# Mutating a minibinder against an eL8/eL30-family domain

The target is the ribosomal protein eL8/eL30/eS12/Gadd45 domain-containing protein from a Clostridiaceae bacterium.

Target sequence: MRRKIQLGIIVVVGISEKSKSYLGLARRAGKLAIGQDKTLQAIRVRESALVILSEDCGTAAERKIRGKAKTASVKVLTLGTRTELGQAIGLAPVSALAVLDRGFAAIIEKYENSNRVLVED

Starting minibinder, 65 residues: NAELRAAYEYLREHLGDGPDSPEALAEIFEDRELLESFLERIAELAREEREEERRRRRRRRRRRR

Folding the sequences together gives this model.
Amino acid sequence: MRRKIQLGIIVVVGISEKSKSYLGLARRAGKLAIGQDKTLQAIRVRESALVILSEDCGTAAERKIRGKAKTASVKVLTLGTRTELGQAIGLAPVSALAVLDRGFAAIIEKYENSNRVLVED
Amino acid sequence: NAELRAAYEYLREHLGDGPDSPEALAEIFEDRELLESFLERIAELAREEREEERRRRRRRRRRRR
């Protein structure tokens, strides 16, 4: 959980440092599908435990991925920018990820749920 | 539990803001089976790092290119 108190500037917490760290570990463990095509593939074959989209993901790609995830009953979170997601996993900017391990997914969801306590969705 | 402690130590060493205690790590998981699976995943990561470090030392020692 990062700054809830804005320093005179409204800063929306996009992705926690803990979630970034666990995404990096998930990639090292071979438990990330990286990019839109591989994310869609992971959803289709039911290997995705959690889908992550960047805040700046294109509208068409976002709709496609959310639609496929809904059909497969896979949760989708919007976390951080393309650049932040890329940095978390040591790569260039990336707009979509699928977490392929339920343990990593649970950890990320836990930290981000406390980050989103203000509104139900 | 030795597996839980080992995973906690690995995460503390590799994450700047890892879990505060072995108990805090365990509490993240609702399901014991899920926790145990995650602990095994961390052990695999640690083992793979040792193997990669061993390969790097061999390559450096045999500089050919």

Every structure and every effect on binding here is a prediction, presumably a reasonable guess, and none has been measured.

1. We begin with the binder mutations L11A, G18S and E49K, which together are predicted to weaken binding sharply. In the starting design, binder L11 rests against target Y22, while G18 and E49 only graze target K18 and R28, respectively. The variant cannot be placed confidently on the target. Alanine may be too short to reach the tyrosine, and lysine may be repelled by the arginine, but we cannot separate these effects. We keep the starting design.

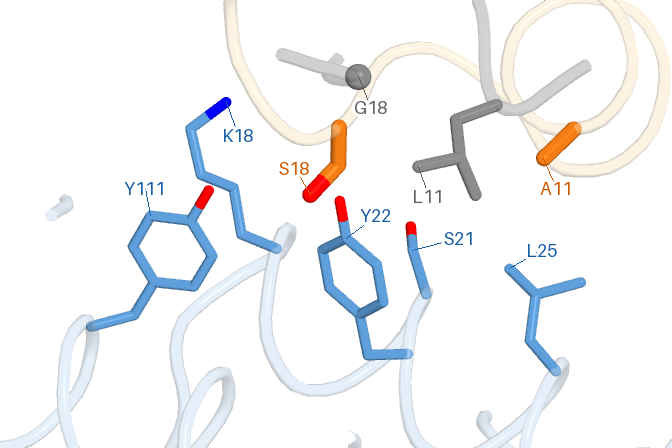
G18S and L11A are laid onto the earlier pose near target K18, S21 and Y22, with old side chains in gray, new ones in orange and target residues in blue. Throughout, dashed lines are the polar contacts of just the one model drawn; some don't hold up in repeat predictions, and the text doesn't count them.

2. Next come I28V, F38H and L45M, and predicted affinity is far lower than for the starting design. Beforehand, binder I28 lies against target I107 and K110, F38 covers target G103, F104 and I107, and L45 meets target L25, R28 and A29. Afterward there is no reliable pose to inspect. A polar histidine on that nonpolar patch is a plausible cause, though the other mutations may contribute. None is kept.

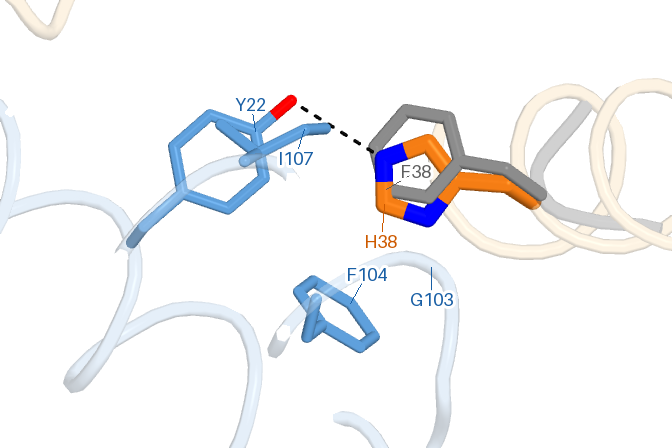
F38H is shown with target Y22, G103, F104 and I107.

3. The variant with L11I and R41D ranks far lower than the starting design. Binder R41 forms a salt bridge with target D101 and leans on target A29, K31 and F104, despite sharing the lysine's positive charge. Aspartate might seem to suit that lysine, but it is much shorter and would face the negative D101. Isoleucine may also fit target Y22 differently. With the variant's placement uncertain, both explanations remain inferences, and we drop the pair.

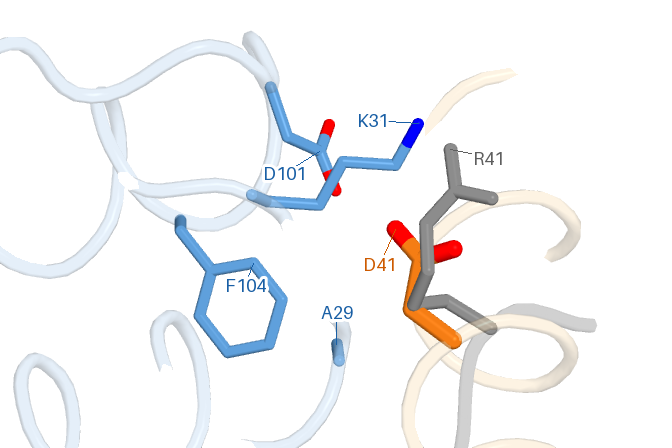
R41D is overlaid on the earlier pose beside target A29, K31, D101 and F104.

4. Now take L11M with D17H: the predicted effect is strongly negative. Binder D17, in a loop, holds target K18 through hydrogen bonds involving the backbone. Histidine removes a negative charge beside that lysine, while methionine puts a more flexible chain against target Y22. Either could matter, and no dependable complex emerges to tell us which. The starting design is still the best design so far.

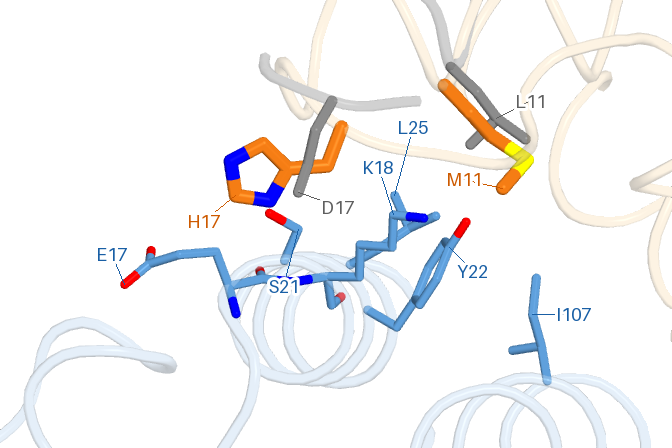
D17H and L11M appear with target residues including K18, S21, Y22 and L25.

5. G18P and E49D together are predicted to strengthen binding. Where binder E49 only brushes target R28, the shorter D49 forms a salt bridge with it. Binder Y10 also gains a hydrogen bond to that arginine, and binder D17 gains a salt bridge with target K18. Binder P18 makes as little contact as the glycine, so any benefit from it may come from stiffening the loop. Neither mutation is tested alone, and both enter the best design so far.

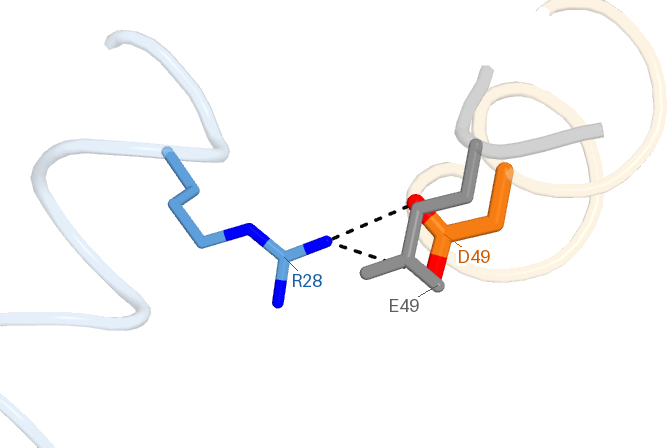
E49D is shown with target R28.

6. On this new background, L11F, L25Q and F38I give a much lower predicted affinity. In the best design so far, binder L11 and F38 both touch target Y22, and F38 also spans target G103, F104 and I107. Binder L25 just reaches target I107. The variant has no trustworthy pose. Adding a ring at one position while removing one at another may spoil the fit, and glutamine adds polarity nearby. We discard all three.

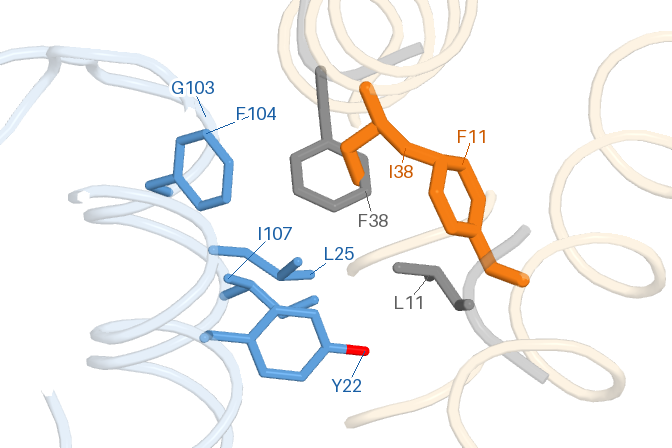
F38I and L11F are superimposed on the earlier pose with target Y22, L25, G103, F104 and I107.

7. The variant carrying G16P and I28L ranks higher than the best design so far. Binder P16 makes light contact with target S21, where glycine has no steady partner, and may further restrain the loop. In the second helix, binder L28 meets the same target residues as isoleucine: I107, K110 and Y111. Elsewhere, binder L34 gains contact with target A106. These small shifts suggest a better fit without showing which mutation is responsible. Both are carried forward.

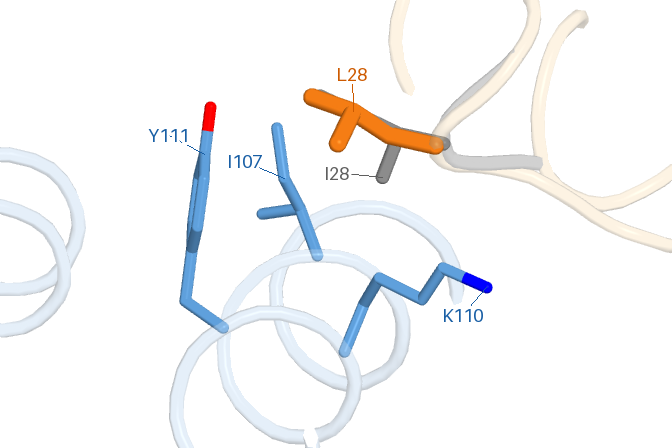
I28L is shown beside target I107, K110 and Y111.

8. With P16A and L45Y, the predicted effect is large and negative. Binder L45, in the third helix, sits against target R28 and A29, where a bulky tyrosine may not fit. Alanine meanwhile replaces the loop proline near target S21. The prediction does not settle on a bound arrangement, so crowding is only a possibility. P16 and L45 stay.

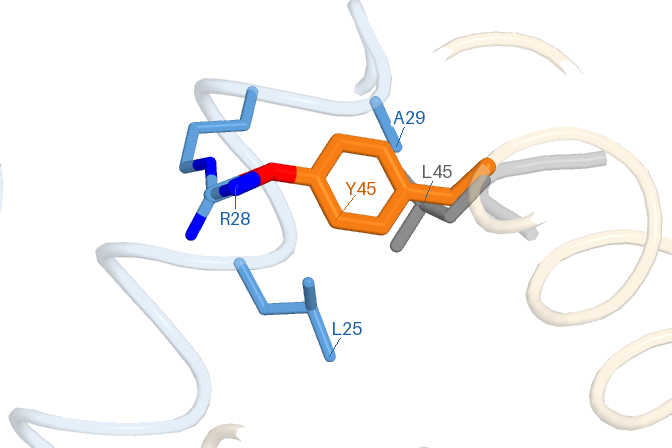
L45Y appears with target L25, R28 and A29.

9. Y10H and S37N are predicted to weaken binding greatly. Binder Y10 hydrogen-bonds to target R28, and binder S37 to target D101, but neither replacement keeps a steady contact. Binder L34 also loses its hold on target A106. Histidine and asparagine can both form hydrogen bonds, so polarity alone seems insufficient, and the reach and direction of the original hydroxyls probably matter. We keep neither mutation.

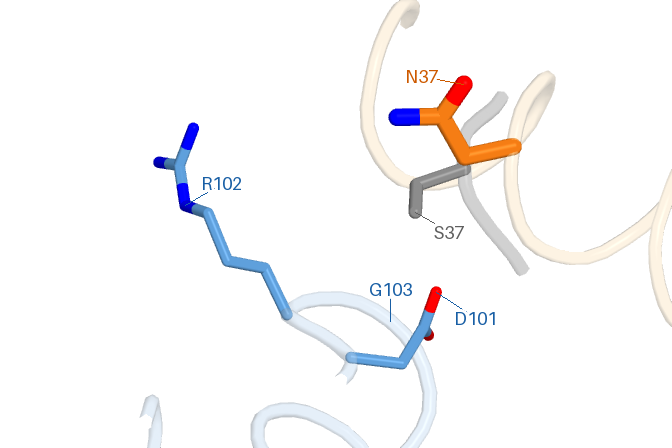
S37N is shown near target D101, R102 and G103.

10. At the same positions, Y10L and S37Y produce a variant that ranks far below the best design so far. Leucine has no hydroxyl to offer target R28. Tyrosine has one, but carries it much farther from the backbone than the serine that bonds to target D101. Losing both hydrogen bonds would fit the previous variant, although this pose is too uncertain to confirm it. Y10 and S37 remain.

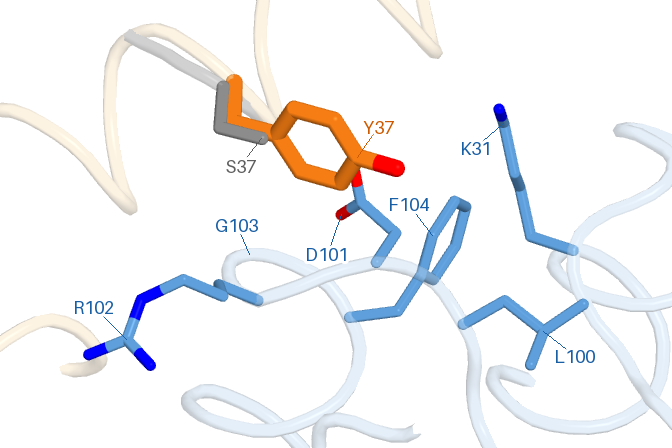
S37Y is laid onto the earlier pose among target residues including K31, D101, R102 and F104.

11. Combining L25I, F29A and L34T lowers predicted affinity. The ring of binder F29 lies across target G103, A106 and I107, whereas alanine only skims A106. Binder T34 keeps the contact with target R102 but loses A106, and binder I25 gives up a marginal contact with target I107. Thinner nonpolar coverage of this target helix is the likely cost, and the variant is set aside.

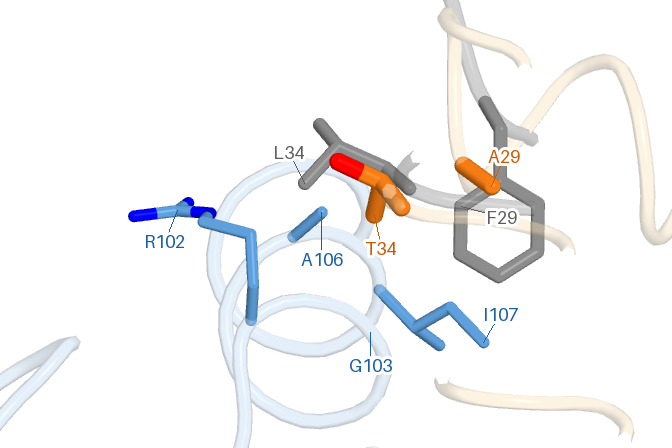
L34T and F29A are shown with target R102, G103, A106 and I107.

12. For E27L with L28E, the predicted effect is negative. Binder position 27 stays at the fringe of target K110. Binder E28 still lies against target I107 and Y111, but loses contact with K110 instead of forming a salt bridge. A charge against those largely nonpolar side chains is probably unfavorable, and a contact gained between binder L45 and target L25 does not make up the difference. Neither mutation is retained.

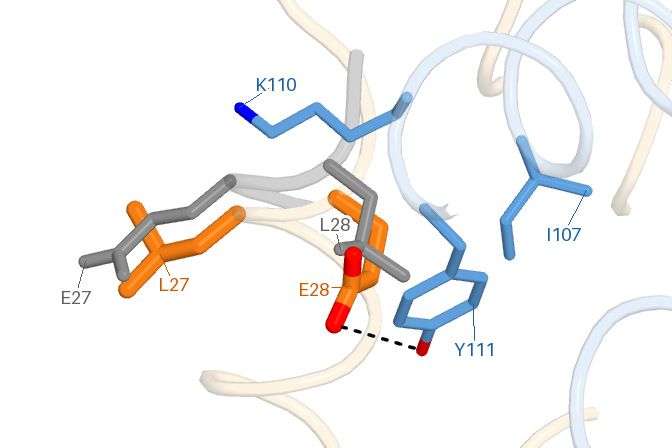
L28E and E27L appear beside target I107, K110 and Y111.

13. Y10Q and R41F are predicted to weaken binding substantially. They remove the tyrosine that bonds to target R28 and the arginine that pairs with target D101. Phenylalanine would relieve the repulsion near target K31 and might lie against target F104, yet the variant finds no convincing placement. As with R41D, the lost salt bridge is a reasonable suspect, though neither mutation is seen alone. The best design so far stands.

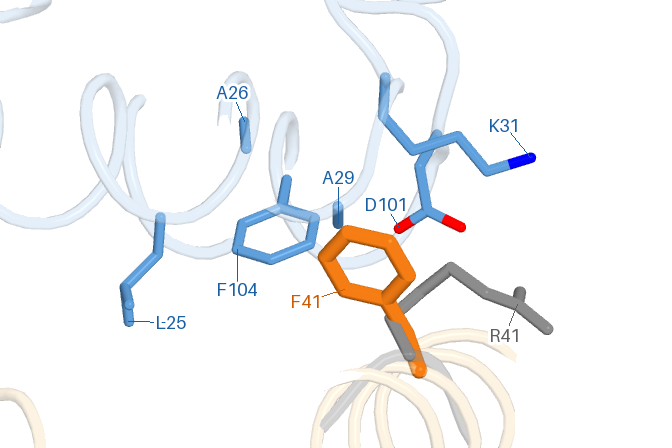
R41F is overlaid on the earlier pose near target A29, K31, D101 and F104.

14. The variant with D17E, I42A and A46V ranks much lower. Binder E17 still touches target K18, but without the salt bridge and backbone hydrogen bond of D17. The charge is the same, which suggests that length matters in this loop. Binder A42 also loses the isoleucine's light contacts with target L25 and F104, while position 46 has no steady partner before or after. All three are dropped.

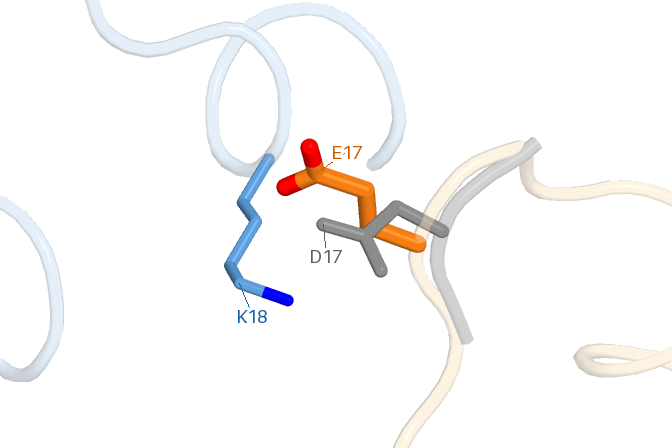
D17E is shown with target K18.

15. With H14Q, E27S and L34H, predicted affinity is higher. Binder Q14 forms a hydrogen bond to target R28, which histidine only grazes. Binder S27 remains at the edge of target K110, H34 preserves the contacts with target R102 and A106, and L45 gains contact with target L25. The new hydrogen bond is an appealing explanation, but the mutations arrive together and share the credit. This becomes the best design so far.

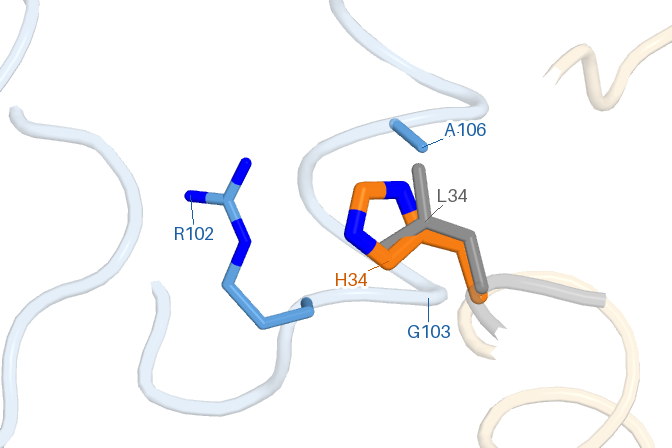
L34H appears with target R102, G103 and A106.

16. E3A and R47E leave predicted affinity essentially unchanged. These binder positions, in the first and third helices, make no steady contact with the target before or after, which probably explains why their charges matter so little. We do not carry them forward.

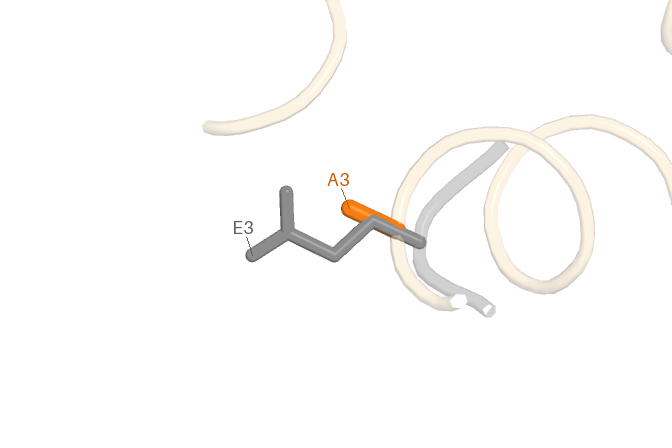
E3A is shown with no target residue close enough to be drawn.

The best design overall is variant 15, which ranks far higher than the start and carries H14Q, G16P, G18P, E27S, I28L, L34H and E49D.

Final sequence: NAELRAAYEYLREQLPDPPDSPEALASLFEDREHLESFLERIAELAREDREEERRRRRRRRRRRR

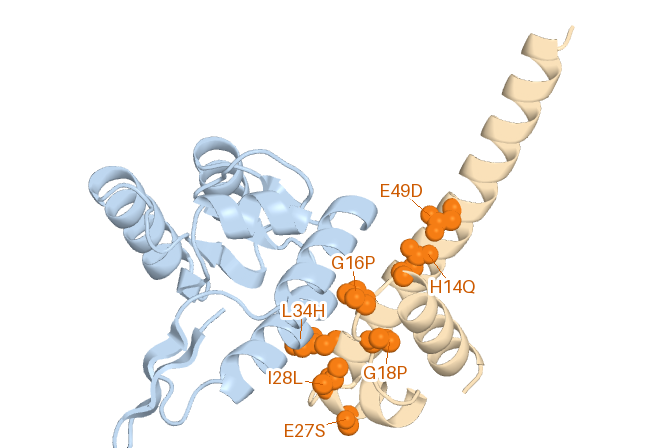
The final complex has the target in pale blue and the binder in pale orange, with side chains that differ from the start as orange spheres.

So what does this target want from a binder? Every variant changes several residues, so the preferences at single positions are inferences. The predictions favor a closely fitted nonpolar core. Binder leucines 11 and 15 meet target Y22, and leucines 15 and 45 meet target L25. Binder L28, F29 and F38 gather around target I107, with both rings covering target G103. At binder position 34, either leucine or histidine can span target R102 and A106.

Around that core, the predictions favor polar partners with suitable reach. Target R28 takes hydrogen bonds with binder Y10 and Q14 and a salt bridge with D49. Target D101 pairs with binder S37 and R41, target K18 with binder D17, and target K110 with binder E30. Prolines on either side of binder D17 appear in the higher-ranking designs, while binder positions 3 and 47 seem tolerant of change.

The predictions disfavor variants that remove the binder's rings at 29 or 38, replace its leucines at 11 or 45, or put a charge at 28. They also disfavor those that exchange binder Y10, D17, S37 or R41, sometimes even for a chemically similar residue. Length and shape appear to count here alongside charge and polarity.